The target is an AbrB family transcriptional regulator from Marinoscillum, possibly a single domain of it.

Target sequence: MAKRLVRILPEKIADHFQGDQYLSFVSHDATVTLATPLSLKSDTLKVKNTKGHILHLPLAQLDEIWAEVKAE

Starting nanobody, numbered sequentially along the chain: QVQLVESGGGLVQAGGSLRLSCAASGRTDSAYYMGWFRQAQGKEREFVATIFWGSGSTYYTNSVKGRFTISRDDATNTVYLQMNSLKPEDTAIYYCAALDSPEDVNLTRPSDYNYWGQGTQVTVSS

Co-folded model of the target and the binder:
Amino acid sequence: MAKRLVRILPEKIADHFQGDQYLSFVSHDATVTLATPLSLKSDTLKVKNTKGHILHLPLAQLDEIWAEVKAE
Amino acid sequence: QVQLVESGGGLVQAGGSLRLSCAASGRTDSAYYMGWFRQAQGKEREFVATIFWGSGSTYYTNSVKGRFTISRDDATNTVYLQMNSLKPEDTAIYYCAALDSPEDVNLTRPSDYNYWGQGTQVTVSS
Repeated sequence: MAKRLVRILPEKIADHFQGDQYLSFVSHDATVTLATPLSLKSDTLKVKNTKGHILHLPLAQLDEIWAEVKAE
Repeated sequence: QVQLVESGGGLVQAGGSLRLSCAASGRTDSAYYMGWFRQAQGKEREFVATIFWGSGSTYYTNSVKGRFTISRDDATNTVYLQMNSLKPEDTAIYYCAALDSPEDVNLTRPSDYNYWGQGTQVTVSS
């Protein structure tokens, strides 16, 4: 079974604040951050990466947000 | 385990076109990005282009924008690099690469890619 990648629309990101799922955040400069989204304030997303570091990602700098889901 | 096999390299005149293919096999369910790097004789391997398997979003190094197009075919697990308006400075061994663990990575760094093909030579004559 292949895993699937599902796009998370920025306007739906709040639906993921309560989960423990890591999402992939792809920035315009080709940087990819793997993190759990925590909150959104002033169009800046607060996330916690796999090392426990808090990062702030402006939505304006993001290209795509992805989640991994089970295939089928 | 992902195996990558490039094809389509060769000799072409400046201004010409060439299409590279990279067929992926094995456990391809973990590849998030597939792309192309190149290495000219005596130089470090450099990023050319990469494509996100999910959305088809693409990233290119500045020197190839407008001339090269990366694309994919999900049915055959193949990535293509269409190279137009080729210049002698495009001469290099072109490597296909796949990235399956996008933690603290930059898509343009060779060391962040986990799987590599053997390479295919592209030579552009003036």

All structures and changes in binding described here are computed, and none has been confirmed by measurement.

The thing to know about the first trial, p.Tyr33Leu in the binder's CDR1, is that it is predicted to weaken the interaction. The edit trades an aromatic ring and its hydroxyl for a smaller, branched side chain. Neither design can be placed reliably on the target, so contacts offer no explanation. The starting design remains the current lead.

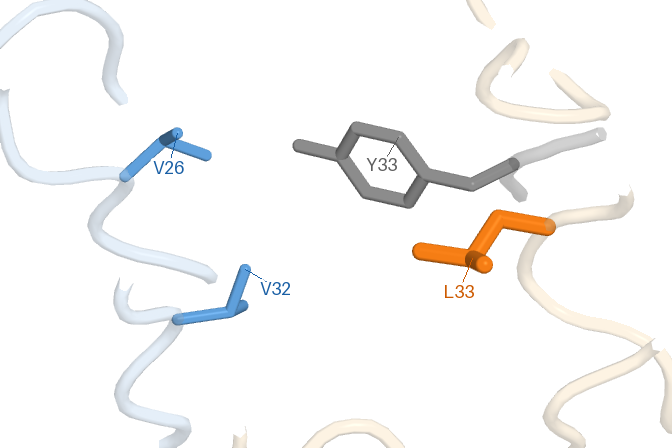
p.Tyr33Leu with target Val26 and Val32, showing the old side chain in gray, the new one in orange and target residues in blue. These views use one predicted model apiece and draw its polar contacts as dashes; the description keeps to bonds found in a majority of the models.

Next come p.Phe52Tyr in CDR2 and p.Glu103Tyr in CDR3: predicted binding is down against the current lead. One edit adds a hydroxyl to a ring, and the other replaces a negative charge with an aromatic group. The binding mode stays uncertain, and the loss cannot be assigned to either.

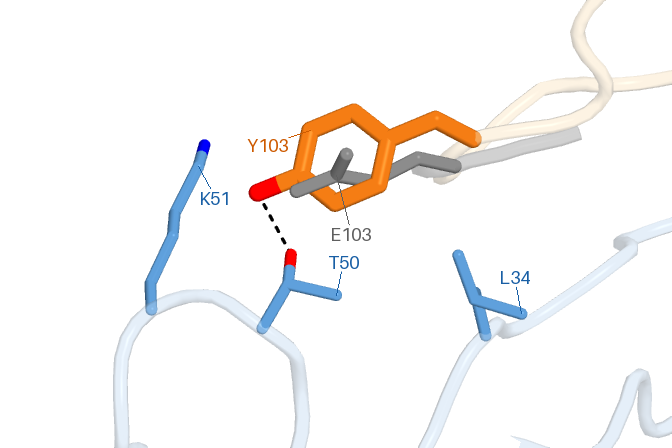
p.Glu103Tyr with target Leu34, Thr50 and Lys51.

For p.Val105Thr with p.Thr108Ser, both in CDR3, the computed effect is unfavorable. Each swaps or drops a methyl group, leaving the loop more polar. Less hydrophobic surface could matter, but there is no dependable model of the complex to test that idea.

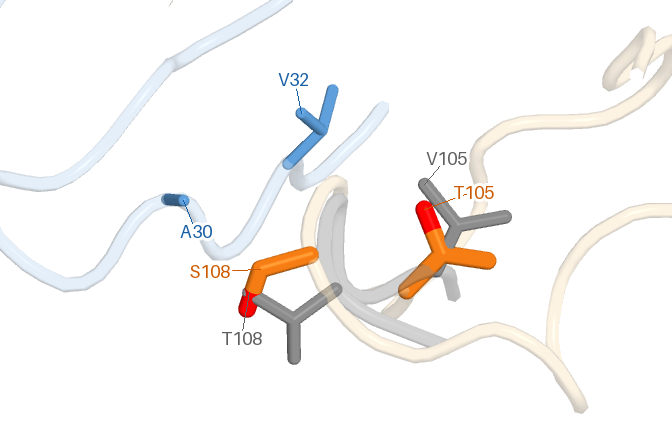
p.Val105Thr and p.Thr108Ser with target Ala30 and Val32.

Introduced together, p.Tyr59Gly in CDR2 and p.Val105Ile in CDR3 are expected to impair binding. Glycine removes a whole aromatic side chain and loosens the backbone, while isoleucine adds just one carbon. The first is the more drastic change, though this trial neither separates them nor yields trustworthy contacts.

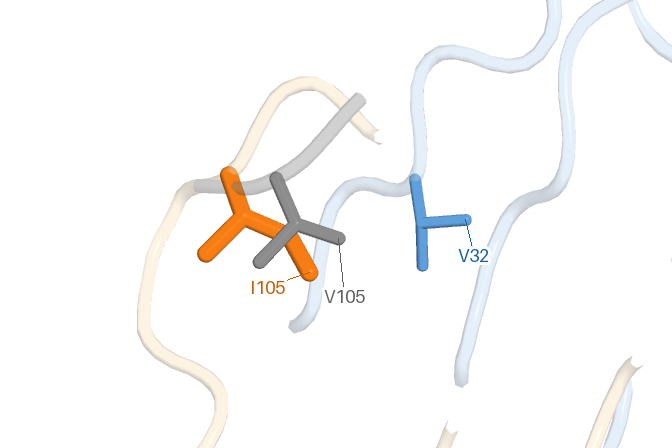
p.Val105Ile with target Val32.

The likely effect of p.Phe52Leu with p.Val105Leu is weaker predicted binding. Both binder positions stay hydrophobic but change shape, and the complex is still unresolved. All three variants that replace Val105 have fared worse, but each carries a second edit.

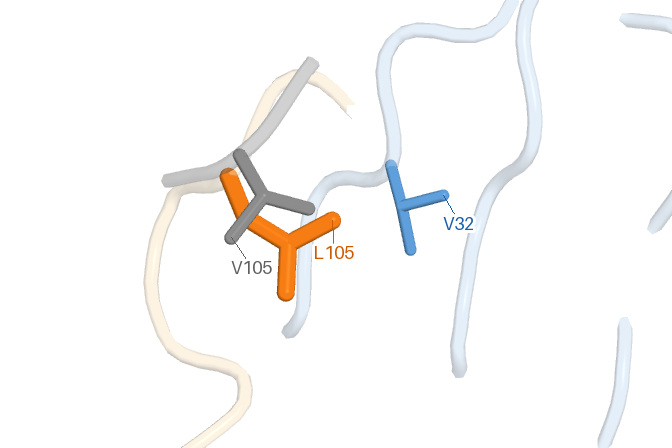
p.Val105Leu with target Val32.

As a result of p.Tyr33Phe, predicted affinity is neither gained nor lost. Only the hydroxyl goes. Set beside the leucine variant, this suggests that the ring matters more than the hydroxyl at binder position 33, although there are no reliable contacts to say why. The starting design is still the current lead.

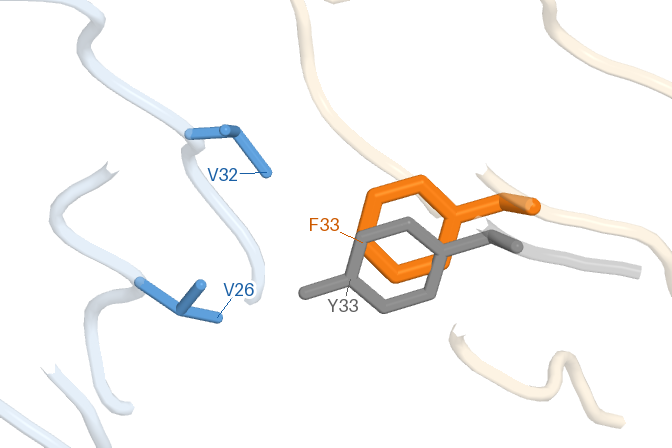
p.Tyr33Phe with target Val26 and Val32.

The pair p.Ser30Tyr in CDR1 and p.Asn106Phe in CDR3 is predicted to weaken the interaction. Two small polar side chains become large aromatic ones. The extra surface does not settle the binder into a definite position, and the cause of the loss is unclear.

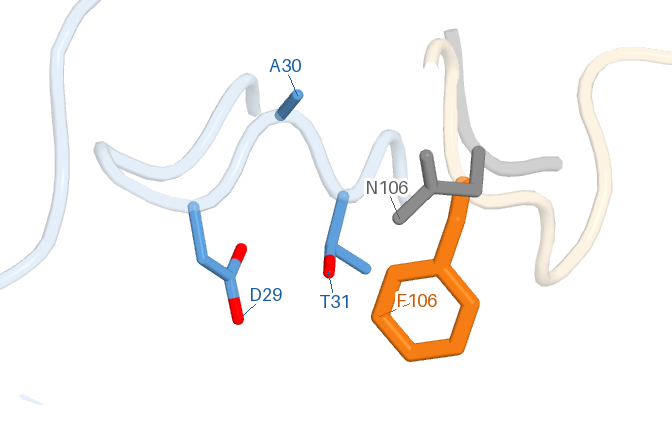
p.Asn106Phe with target Asp29, Ala30 and Thr31.

With p.Asp29Ser in CDR1 and p.Pro102Met in CDR3, predicted binding is up by a large margin. A well-defined complex appears for the first time. Binder Met102 rests against target Ser24 and Val32, both in strands, while binder Ser29 grazes target Ala2 and Lys3.

Methionine offers a flexible hydrophobic side chain, and removing proline frees a backbone NH and relaxes the loop. That may help CDR3 lie along the target's strand. Removing the charge at binder position 29 could also contribute, and neither edit is tested alone. Both are carried forward in the current lead.

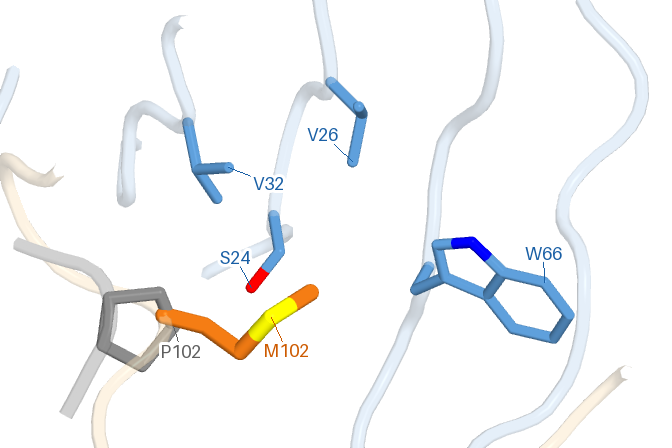
p.Pro102Met with target Ser24, Val26, Val32 and Trp66.

For p.Ala31Ile in CDR1 with p.Asn106Ser in CDR3, the computed effect is favorable. Binder Ala31 has no consistent contact, whereas the larger Ile31 just reaches target Ala2. Binder Asn106 lies against target Ala30 and hydrogen-bonds to target Thr31 and the backbone of target Asp29. Ser106 keeps only light contact with Ala30 and Thr31.

The design therefore improves while giving up hydrogen bonds, which the contacts do not readily explain. Added hydrophobic surface near the target's N-terminus is one possibility. Both edits join the current lead.

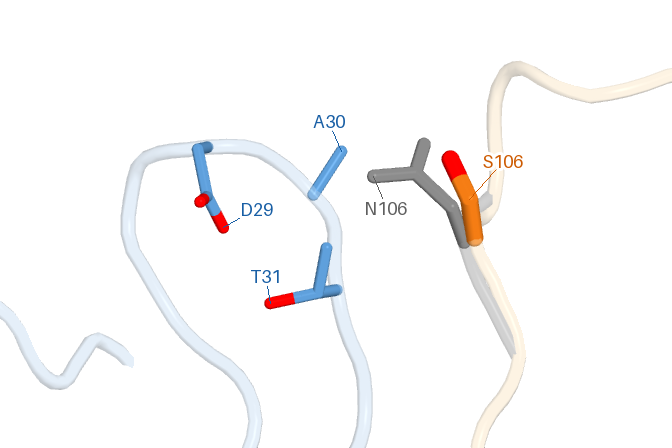
p.Asn106Ser with target Asp29, Ala30 and Thr31.

When introduced into this binder, p.Thr28Trp in CDR1 and p.Ser106Glu are predicted to impair binding. Binder Thr28 brushes target Met1, but tryptophan finds no lasting partner despite its size. Glu106 sits against target Thr31 and loses the light touch on Ala30. The lost contacts may be responsible, or a negative charge may be unwelcome so near target Asp29. Neither edit is kept.

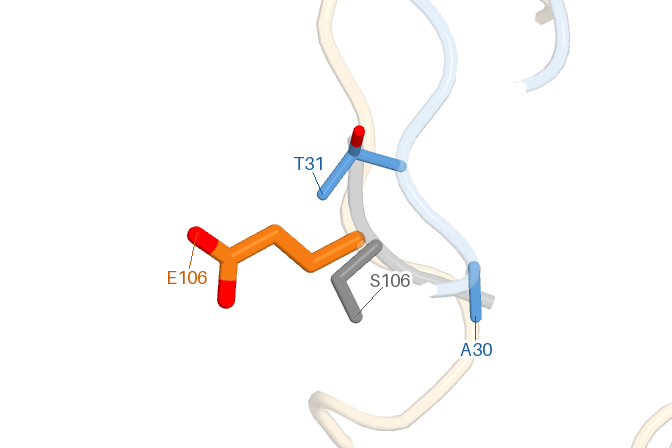
p.Ser106Glu with target Ala30 and Thr31.

The likely effect of p.Tyr59Thr with p.Glu103Thr is that modelled binding gets weaker. Binder Tyr59 covers target Val26 and Ala30 and hydrogen-bonds to Asp63, and threonine keeps none of this. Binder Glu103 leans on target Leu34 and Thr50 and hydrogen-bonds to the latter, while Thr103 retains only Leu34. Both original residues carry a polar group at the end of a long side chain, and threonine seems too short to stand in for them.

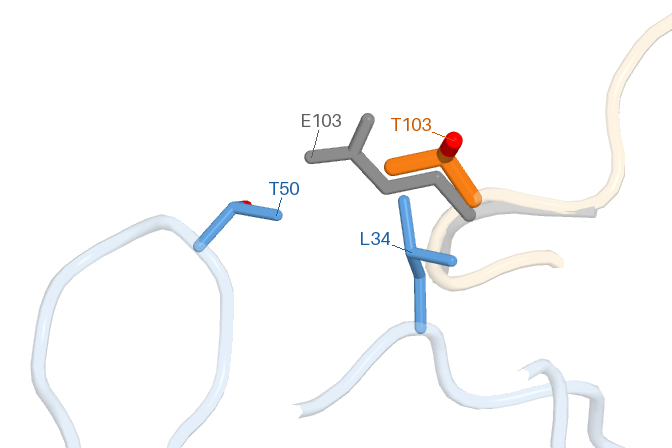
p.Glu103Thr with target Leu34 and Thr50.

As a result of p.Asp104Asn and p.Val105Leu in CDR3, a great deal of predicted affinity is lost. In the current lead, both binder residues form backbone-to-backbone hydrogen bonds with target Val32, as paired strands do. Leu105 preserves its bond and its side-chain contact with Val32. Asn104 gives up its bond and instead meets target Thr33 and Leu34, hydrogen-bonding to the Leu34 backbone and to Thr50.

Elsewhere, binder Met102 leaves target Val32, binder Glu103 loses its bond to target Thr50, and binder Tyr32 loses its bond to target Glu68. New contacts from binder Tyr59 to target His28 and Asp63 do not make up for this. The pair appears to disturb how CDR3 sits on the strand, so even conservative edits can be costly here.

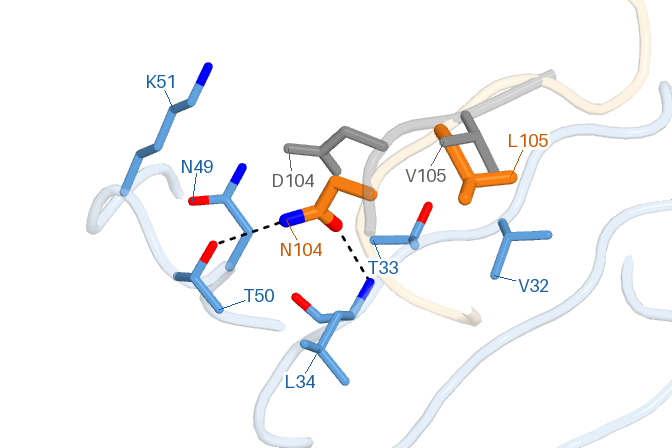
p.Asp104Asn and p.Val105Leu with target Val32, Thr33, Leu34 and Thr50.

The thing to know about p.Tyr33Phe with p.Phe52Leu is that it leaves the predicted interaction about where it was. Binder position 33 stays peripheral, exchanging slight contact with target Val26 and Glu64 for slight contact with Val32. Leu52 sits against target Leu5 and Trp66 just as phenylalanine does, so an aromatic ring may not be essential there in this background.

Nearby, binder Tyr59 gains a hydrogen bond to target Glu64 as binder Ser55 loses one. Contacts from binder Tyr32 to target Leu5 and from Tyr59 to target Ala30 also disappear. The current lead is unchanged.

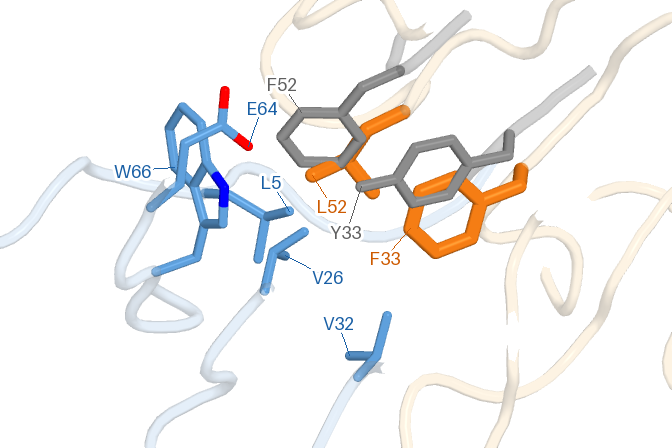
p.Phe52Leu and p.Tyr33Phe with target Leu5, Val26, Val32, Glu64 and Trp66.

With p.Thr28Ala in CDR1 and p.Ser55Thr in CDR2, predicted binding is sharply down. Ala28 loses the faint contact with target Met1. Binder Ser55 lies against target Trp66 and hydrogen-bonds to Glu64, while Thr55 keeps only the Trp66 contact. Its extra methyl may prevent the hydroxyl from turning toward the acid. The previous trial loses the same bond without harm, but there Tyr59 takes over at Glu64. A role for position 28 cannot be excluded.

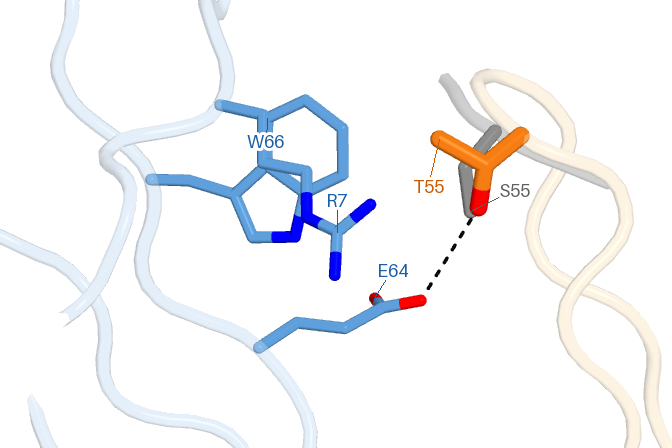
p.Ser55Thr with target Arg7, Glu64 and Trp66.

For p.Gly54Ala in CDR2, the computed effect is favorable. Glycine only skims target Trp66, whereas alanine nestles against both Leu5 and Trp66. This is a single edit, so the gain belongs to it. The methyl probably fills a small gap on the hydrophobic patch that binder Phe52 also uses, and it may stiffen the loop. Ala54 becomes part of the current lead.

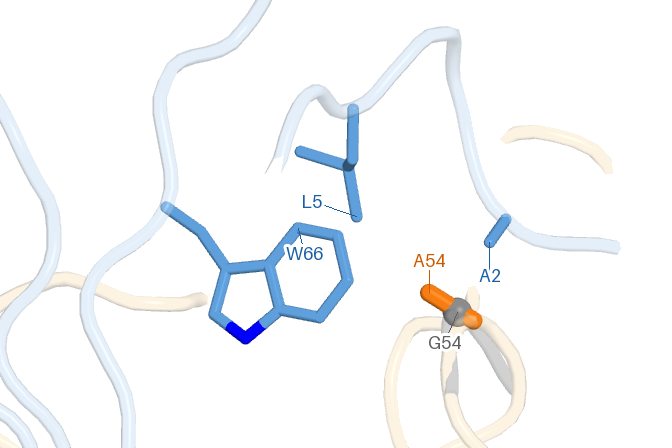
p.Gly54Ala with target Ala2, Leu5 and Trp66.

Introduced together in CDR1, p.Tyr32Arg and p.Tyr33Leu are predicted to impair binding severely. The binder can no longer be positioned with confidence. In the current lead, binder Tyr32 rests on target Leu5 and hydrogen-bonds to Glu68, while binder Tyr33 lightly touches target Val26 and Val32. Arginine could in principle pair with Glu68, but it may replace the ring poorly against Leu5. Leucine at position 33 is already unfavorable alone in the starting design, so either edit could contribute.

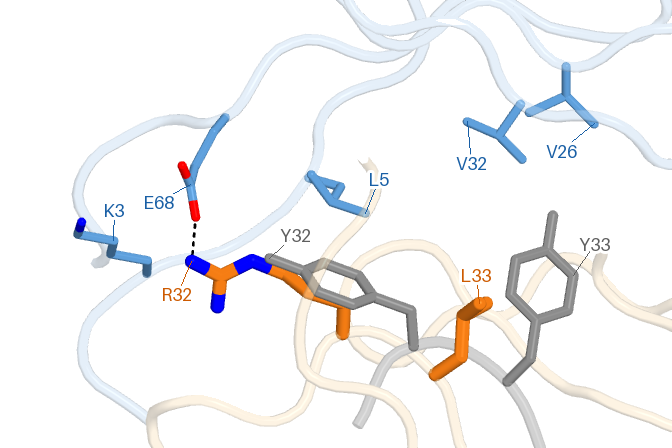
p.Tyr32Arg and p.Tyr33Leu with target Leu5, Val26, Val32 and Glu68.

The likely effect of p.Phe52Glu with p.Ser55Asp is much weaker modelled binding. Again no reliable complex forms. Judging from the current lead, Glu52 would put a charge against the hydrophobic target residues Leu5 and Trp66. Asp55 would face target Glu64 with a like charge where serine supplies a hydrogen bond. Poor burial and repulsion are both plausible causes.

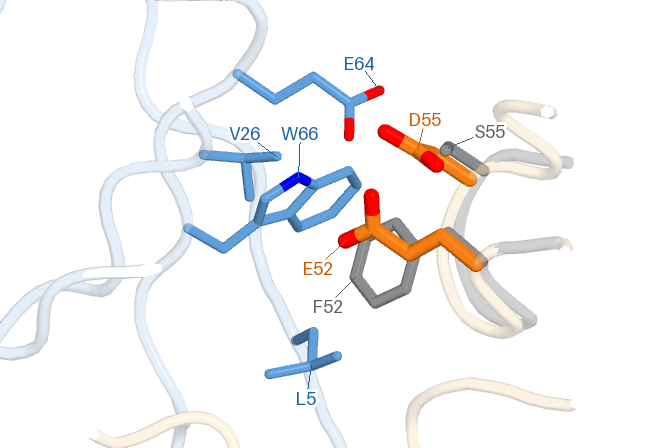
p.Phe52Glu and p.Ser55Asp, laid onto the earlier design's pose, with target Leu5, Val26, Glu64 and Trp66.

As a result of p.Ser29Thr in CDR1 and p.Leu107Phe in CDR3, predicted affinity falls. Thr29 loses serine's slight contact with target Met1 and Ala2. Phe107 keeps the backbone hydrogen bond and side-chain contact with target Ala30, but no longer meets Val32 as leucine does.

Binder Ser106 and Thr108 gain contacts with target Ala30. However, binder Tyr59 loses target Ala30 and Asp63, and binder Met34 loses target Met1. The rigid ring may fit this spot less well and displace its neighbors, though Thr29 could share the responsibility. Neither edit is kept.

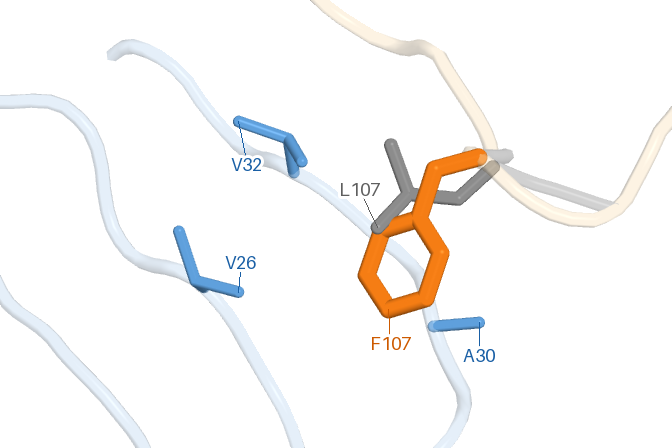
p.Leu107Phe with target Val26, Ala30 and Val32.

The best design overall carries p.Asp29Ser, p.Ala31Ile, p.Gly54Ala, p.Pro102Met and p.Asn106Ser. It is predicted to bind far better than the starting nanobody, with a confidently modelled interface.

Final sequence: QVQLVESGGGLVQAGGSLRLSCAASGRTSSIYYMGWFRQAQGKEREFVATIFWASGSTYYTNSVKGRFTISRDDATNTVYLQMNSLKPEDTAIYYCAALDSMEDVSLTRPSDYNYWGQGTQVTVSS

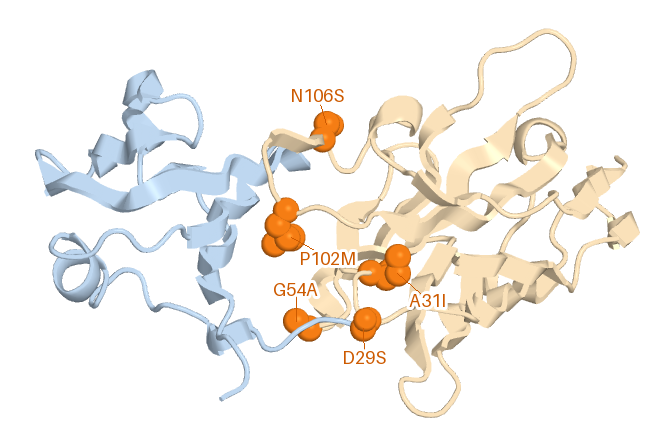
The whole final complex, with the target in pale blue, the binder in pale orange and side chains that differ from the start as orange spheres.

The predictions favor a CDR3 that pairs with the target strand running from Ala30 to Leu34. Binder Asp104 and Val105 bond to the backbone of target Val32, and Leu107 bonds to that of Ala30. Aliphatic side chains at binder positions 102, 105 and 107 cover target Val32, with Met102 also bonding through its backbone to target Ser24. A long polar residue, Glu103, reaches target Thr50.

At target Leu5 and Trp66, the predictions favor hydrophobic cover: phenylalanine or leucine at binder position 52 and alanine at 54. The target's acids are met by neutral hydroxyls, with binder Tyr59 at Asp63, Ser55 and Ser57 at Glu64, and Tyr32 at Glu68. Tyr32 also covers target Leu5, and an aromatic ring is preferred beside it at position 33. Binder Ile31, Met34, Trp53 and framework Asn77 surround target Met1, while Ile31 forms a backbone hydrogen bond with target Ala2.

The changes to avoid are inferred mostly from paired edits. They are acids at binder positions 52 and 55, threonine at 55, shorter side chains at 59 and 103, loss of the rings at 32 and 33, extra bulk at 107, and anything that shifts residues 104 and 105 off the target's strand.